# Designing a minibinder around a phenylalanine on a rhodanese-like protein

A phenylalanine projects from a helix of the target, a rhodanese-like domain-containing protein from *Marinigracilibium pacificum*, and two helices of an 81-residue minibinder gather around it. Every structure and binding effect described here is computed, not measured.

Target sequence: MGIFSSNAQSEVQSTSFNFLLKTMLEHSVEEINADEALRRPDALFLDTRTFDEFAVSHIPASNWVGYEEFELEKLEDVNKETTIIVYCSIGYRSEKITEKLVEAGFTNVYNLYGGIFEWVNRSYPIVDSYGNPTEQIHAYNRKWGVWLSRGEKIYQ

Starting binder: SPYFIKPLEEFAEELEAEDPNISQKDRKKALKNFLKRMKKRLEKLEKKYKGDPEAAEELEEQREVVEYLIELMSSDDEEVP

This is the structural model for those sequences.
């Protein structure tokens, strides 16, 4: 392995959130931090949350693929070398989908570490179903919403 | 939040300074033990502040988060976003 990897460490800004993620995720796939993901406009962003979560808001130009709804056939026309960034609320669901992509032969896929929660915590842009900027973010439930430090939290 | 999030932050910093190469298994165990201690502390604080509705509500919410995380750490069946 080269010591000049472009990713130093997976991290989110909050120390407590970072510790939770380090503990909860399996780290079975490549991870990408939100700041690097922001600088990859050519990446194919896949949203693995429910459609209701996506409809509240999502990372601009994201493709909704779902978690329960996910099927590899949705990506049959996507080049295996395409840069793909997979995300959900915090990175747990999307880690599982990223594993499936790796098993299917995709060679440049990353799990967004901290998911859209970290994206929002960094004040990065999100859009509604019409593509308009919004501050609303589906917080999953009140127990998980504590890890969102910004945004108008929507619980249903 | 001073009752759970800030203490978790302090715990995490101390643990990583003391054991920067901690295994995933030991990290999970350490977090679970911390959460159990926090649950007891939050229950005590809820009794102390039961006359202050705003503090009591905040403490209850944080205790519910702590209890949820303990259960999550004990089972693979819970949904994680």
């Amino acid at each position: 392995m080269g010591i000049f990897s472009s990713n130093a460490q997976s991290e989110v800004q909050s120390t407590s959130f970072n510790f939770l993620l380090k503990t909860m995720l399996e780290h079975s796939v490549e991870e990408i931090n939100a700041d690097e993901a922001l600088r990859r406009p050519d990446a194919l962003f896949l949203d693995t949350r429910t459609f209701d979560e996506f409809a509240v808001s999502h990372i601009p130009a994201s493709n909704w693929v779902g978690y329960e709804e996910f099927e590899l056939e949705k990506l049959e026309d996507v080049n295996k070398e395409t840069t793909i960034i997979v995300y959900c609320s915090i990175g747990y669901r999307s880690e599982k989908i990223t594993e499936k992509l790796v098993e299917a032969g995709f060679t440049n896929v990353y799990n967004l570490y901290g998911g859209i929660f970290e994206w929002v915590n960094r004040s990065y842009p999100i859009v509604d179903s019409y593509g308009n900027p919004t501050e609303q973010i589906h917080a999953y439930n009140r127990k998980w919403g504590v890890w969102l430090s910004r945004g108008e939290k929507i619980y249903q | 939040s001073p009752y759970f999030i800030k203490p978790l932050e302090e715990f995490a910093e101390e643990l990583e300074a003391e054991d920067p190469n901690i295994s995933q298994k030991d990290r999970k165990k350490a977090l679970k033990n911390f959460l159990k201690r926090m649950k007891k502390r939050l229950e005590k604080l809820e009794k102390k502040y039961k006359g202050d509705p705003e503090a009591a509500e905040e403490l209850e919410e944080q205790r519910e988060v702590v209890e949820y995380l303990i259960e999550l750490m004990s089972s693979d069946d819970e949904e994680v976003p």

That phenylalanine is target F19. The binder's first helix also reaches target W147, while its third helix and C-terminal tail lie against target W144. Mutations always refer to the binder, and each mutant is built from the best design so far.

## The aromatic patches and the tail

The predicted effect of A12I with Y68K is a large reduction in binding. Originally, A12 rests on target F19, and Y68 lies against target K143 and W144, hydrogen bonding to the latter. The mutant has no reliable pose, so crowding at F19 and repulsion from K143 are only possibilities.

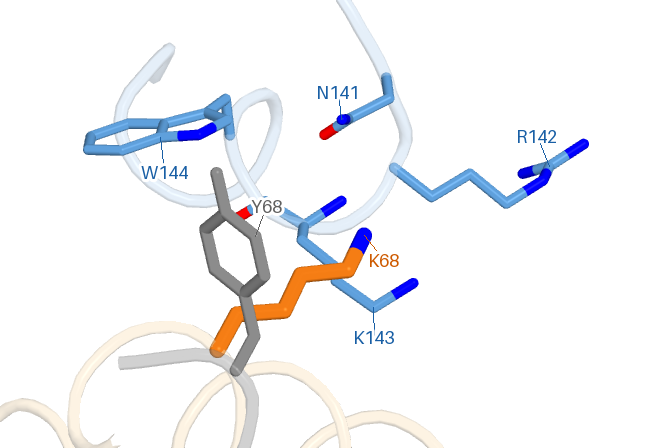
Y68K, overlaid on the earlier pose near target K143 and W144, with the old side chain gray, the new one orange and target residues blue. Here and below, any dashes link polar atoms that lie close in one sampled model; the discussion ignores those that don't recur across predictions.

For this binder, E13Q with P81I is predicted to hinder binding severely. Position 13 only grazes target T15 either way. Isoleucine at 81 touches target I90, Y140 and W144 but lacks proline's backbone hydrogen bonds to S89 and R93, and binder E79 loses its bond to Y140. Proline's rigid ring may hold the tail in register.

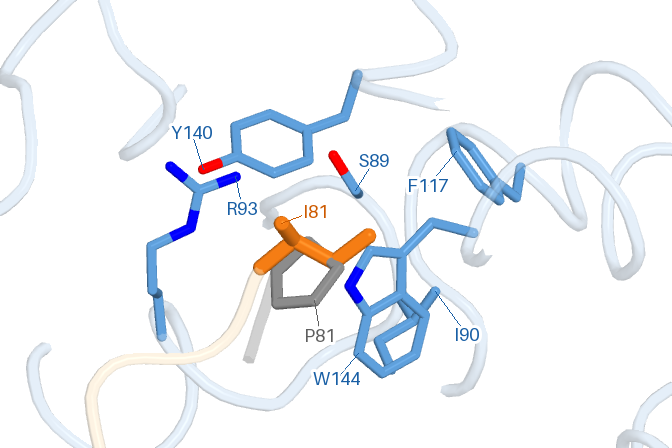
P81I beside target S89, I90, R93, Y140 and W144.

The E16I, E79Y mutant should bind far less tightly than the best design so far. I16 gives up a salt bridge to target K22, and Y79 merely brushes target E68 and Y140 where glutamate hydrogen bonded to Y140. Binder P81 also loses its bond to R93. Either lost carboxylate could matter.

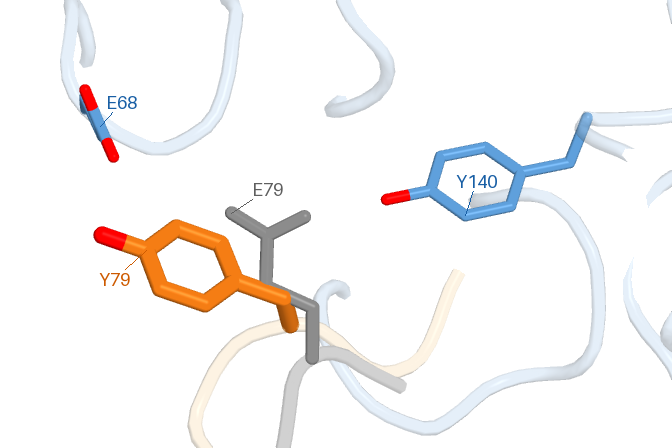
E79Y near target E68 and Y140.

## Helix 1 and the W144 side of the site

The computed effect of L8I with E13K is weaker binding. L8 spans target S16, F19 and W147, whereas isoleucine, branching nearer the backbone, reaches only S16. K13 now rests on target T15, but this apparently cannot replace two aromatic contacts.

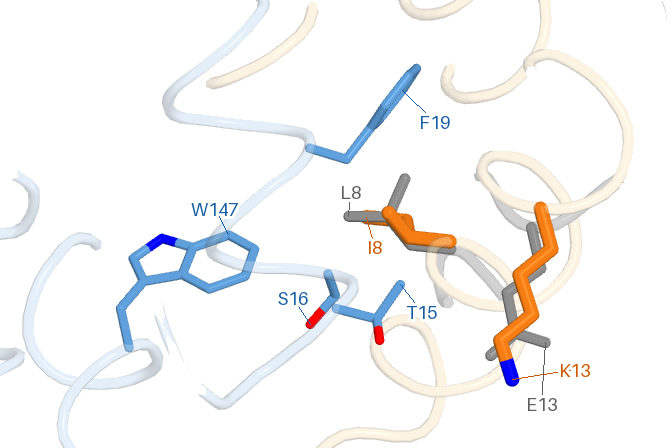
L8I and E13K with target T15, S16, F19 and W147.

Together, E9Q and E64K are roughly binding-neutral in the model. Q9 touches target T15 as glutamate did, and position 64 still only skims target K143. Neither negative charge seems essential.

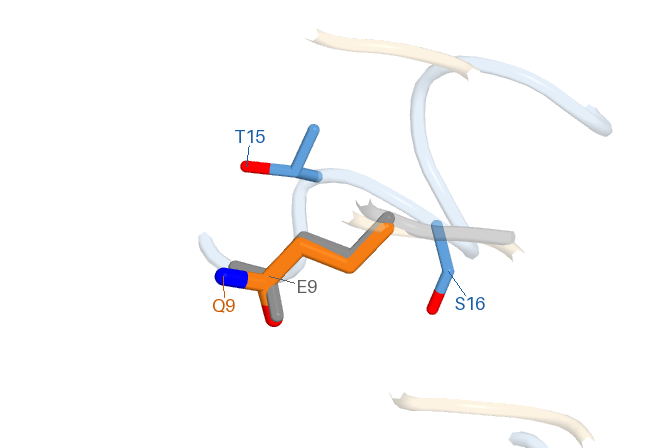
E9Q beside target T15 and S16.

The E9F, Y68F mutant should bind much more weakly. F9 still contacts target T15, and F68 stays against K143 and W144, but without a hydroxyl it forms no hydrogen bond to W144. Binder I5 gains a backbone hydrogen bond to target S16. The missing hydroxyl is a plausible cause, though the bulk at position 9 may contribute.

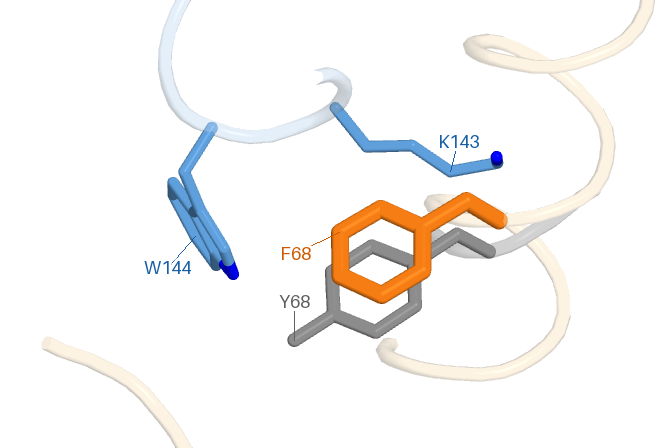
Y68F against target K143 and W144.

The expected effect of L69V with V80F is a steep drop in binding. L69 only grazes target L20 and W147, and valine grazes L20 alone. V80 nestles among target M24, Y92 and W144, but phenylalanine keeps only Y92, and binder E79 loses its bond to Y140. The ring may be too large for this niche.

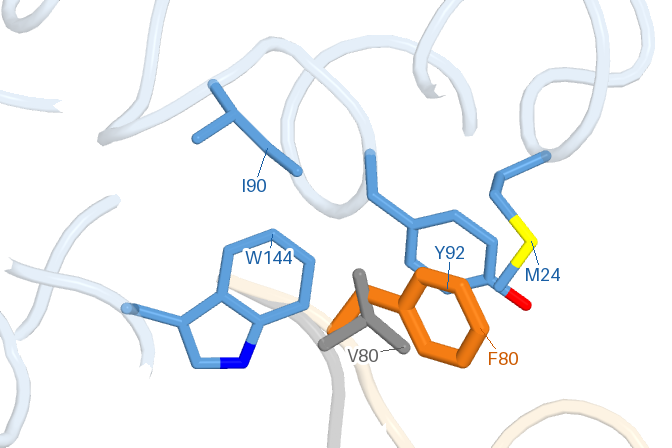
V80F among target M24, I90, Y92 and W144.

L8D with E16R is predicted to hinder binding greatly. The binder shifts: D8 leaves target S16, F19 and W147 for a salt bridge with K22, the partner that position 16 loses. Binder P7 moves onto F19, K22 and T23, while F4 and I5 leave W147. A charge probably cannot be buried where leucine sat.

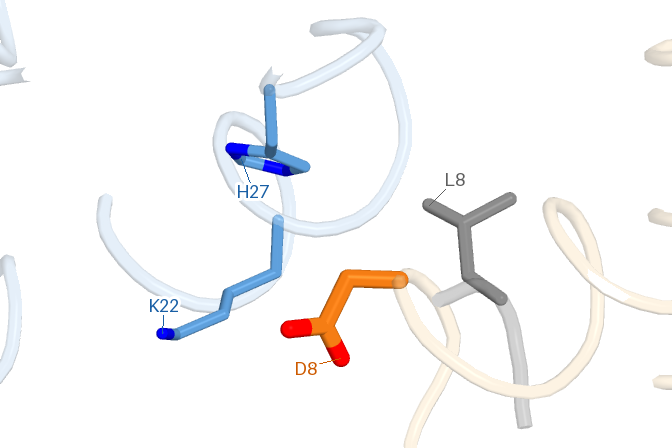
L8D near target K22 and H27, with the old binder overlaid on the new pose.

The Y68E, E78L mutant should bind less tightly. Binder E68 keeps tyrosine's contacts, including a hydrogen bond to target W144, and adds a salt bridge to K143. Position 78 has no steady partner before or after, and binder E64 and L69 gain contacts. These contacts do not explain the decline, although a flexible glutamate may cover the surface less well than a ring.

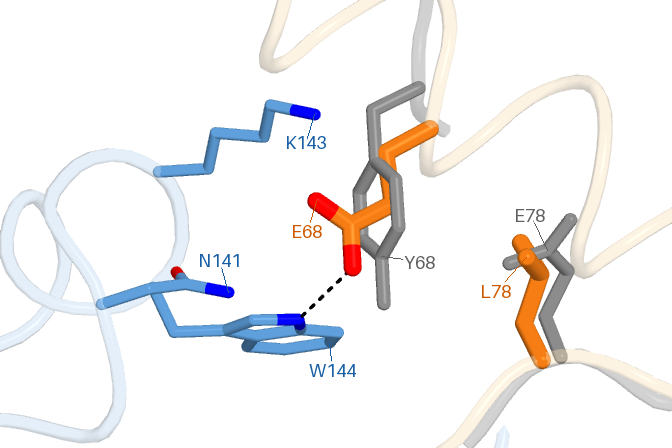
Y68E and E78L near target N141, K143 and W144.

## The two ends of the F19 helix and its neighbors

The predicted effect of I5M with Q24L is an improvement. I5 touches target W147, and the longer methionine reaches V146 too. Q24 hydrogen bonds to the backbone of target K22, T23 and L25, whereas leucine lies against T23 and E26. Added nonpolar contact may outweigh the lost bonds, though neither mutation is tested alone. Both carry forward in the new best design so far.

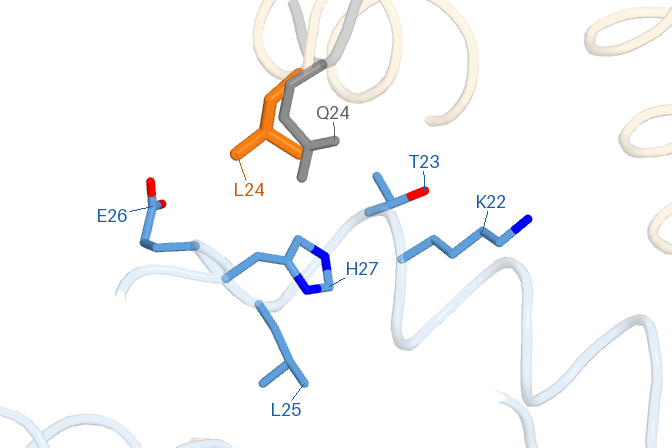
Q24L beside target K22, T23, L25 and E26.

In this new background, Y68V with E78L is expected to hinder binding. Valine still touches target K143 and W144 but cannot hydrogen bond through its side chain, and binder L72 loses W144. L78 again finds no steady partner. The result fits a preference for tyrosine at 68, but E78L accompanies both this mutation and Y68E and could share the cost.

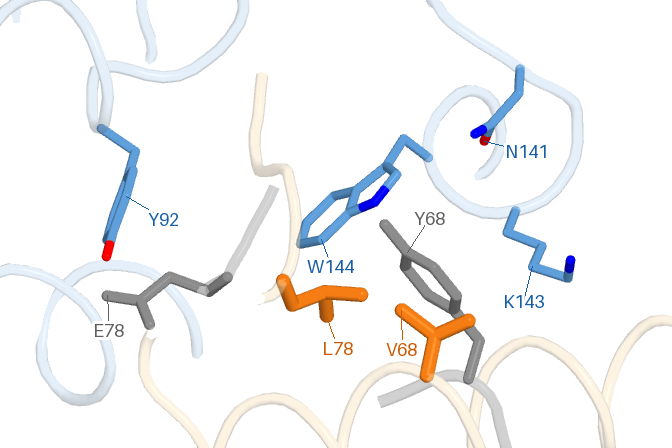
Y68V and E78L near target Y92, K143 and W144.

The M5N, E79V mutant should bind more weakly. Asparagine trades contact with target V146 and W147 for a hydrogen bond to S16. Position 79 is marginal before and after, but binder P81 loses its bond to target R93. Uncovering the hydrophobic patch and loosening the tail could both contribute.

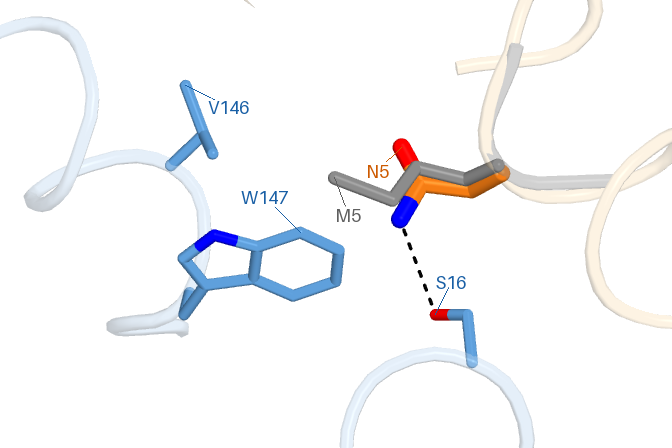
M5N near target S16, V146 and W147.

The modelled effect of R27K with E64K is a reduction in binding. R27 lies across target F19, K22 and T23, while lysine misses K22, and binder L24 loses target E26. Position 64 still hardly meets K143. Since E64K appeared in a neutral pair earlier, the poorer coverage by lysine at 27 is the likelier cause.

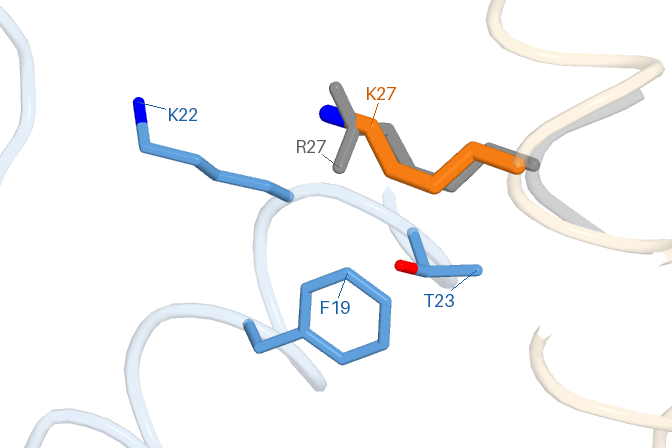
R27K against target F19, K22 and T23.

## The F19 face

M5R with A12L is predicted to hinder binding sharply. M5 covers target V146 and W147, and A12 sits on F19, but the mutant cannot be placed with confidence. Both enlargements of A12 give this result, suggesting little room there, although each comes with a new positive charge elsewhere.

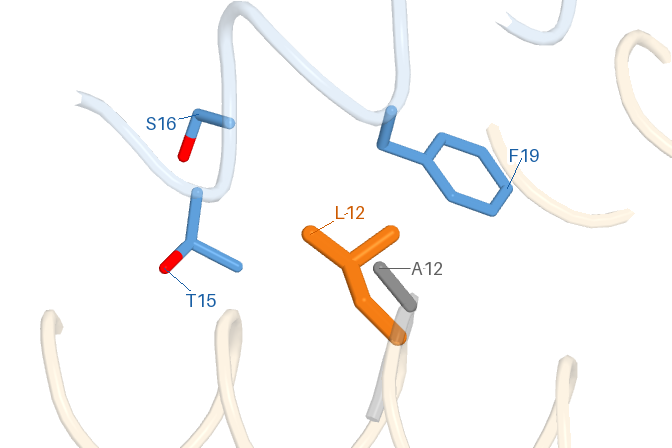
A12L near target T15, S16 and F19.

The R27M, E78Q mutant should bind about as well as the best design so far, which stays unchanged. Methionine preserves arginine's contacts with target F19, K22 and T23, and position 78 remains without a steady partner. Read alongside R27K, this suggests that coverage matters more than positive charge at 27.

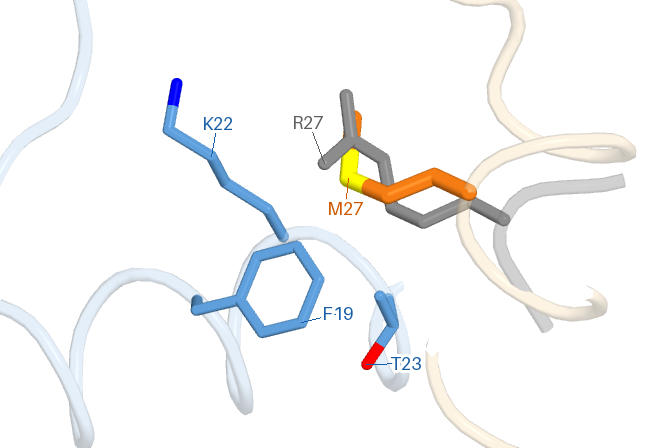
R27M against target F19, K22 and T23.

The computed effect of L8Q with E78Q is a large loss of binding. Glutamine at 8 keeps target F19 but loses S16, and Q78 now brushes N141, K143 and W144. The pose shifts, pulling binder M5 off V146 and W147 and binder F11 off F19. As E78Q was just tolerated in another pair, the polar replacement for leucine is the main suspect.

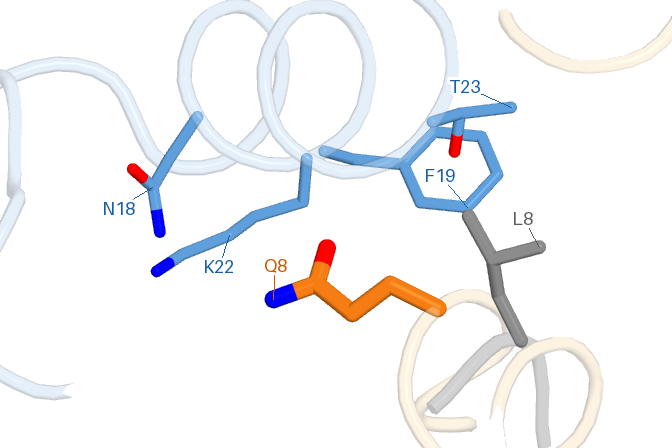
L8Q near target N18, F19, K22 and T23, with the old binder overlaid on the new pose.

E9A with L31F is predicted to help binding. Alanine keeps the contact with target T15. Phenylalanine retains leucine's contacts with F19 and T23 and extends to L20, although binder P81 loses a backbone hydrogen bond to target I90. The ring may fill this hydrophobic surface better, and alanine favors a helix, but their contributions cannot be separated. Both mutations are kept.

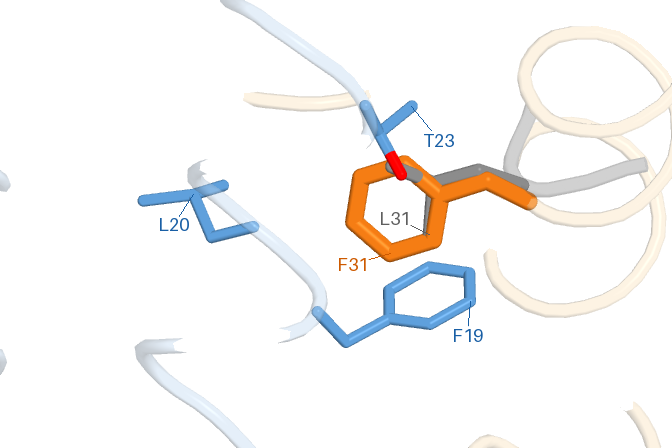
L31F against target F19, L20 and T23.

## What the target wants from a binder

The best design overall carries I5M, E9A, Q24L and L31F. It has a confidently modelled interface and is predicted to bind better than the starting design.

Final binder: SPYFMKPLAEFAEELEAEDPNISLKDRKKAFKNFLKRMKKRLEKLEKKYKGDPEAAEELEEQREVVEYLIELMSSDDEEVP

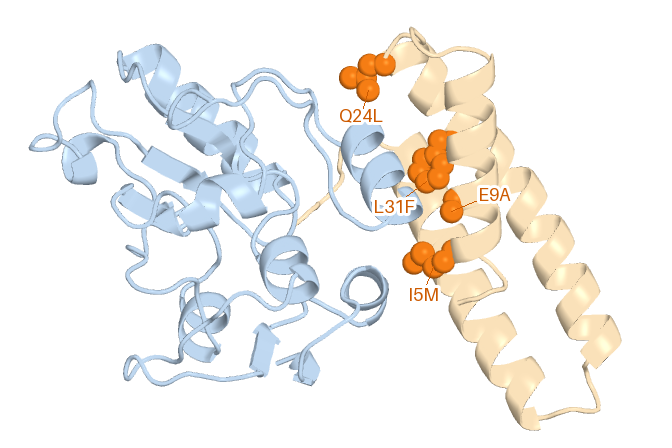
The final complex, with the target pale blue, the binder pale orange and side chains that differ from the start shown as orange spheres.

The predictions favor a closely fitted, nonpolar cover for target F19: binder leucine at 8, a small alanine at 12 and phenylalanine at 31, supported by F11 and L15. Position 27 takes arginine or methionine. At the edges, methionine at 5 suits target V146 and W147, leucine at 24 suits T23, and position 9 can be small.

Around target W144, they favor binder tyrosine at 68, offering both a ring and a hydroxyl, compact valine at 80, and proline at 81 with its backbone bonds to S89 and R93. The glutamates at 16 and 79 are safest retained, while 64 tolerates lysine and 78 glutamine in at least one pairing.

Because all mutations come in pairs, these preferences remain inferences. The predictions argue against polar residues at 5 and 8, isoleucine at 8, bulk at 12 or 80, lysine at 27, and replacing Y68 or P81. Mutants that trade hydrophobic contact for a new salt bridge or hydrogen bond fare poorly in these models.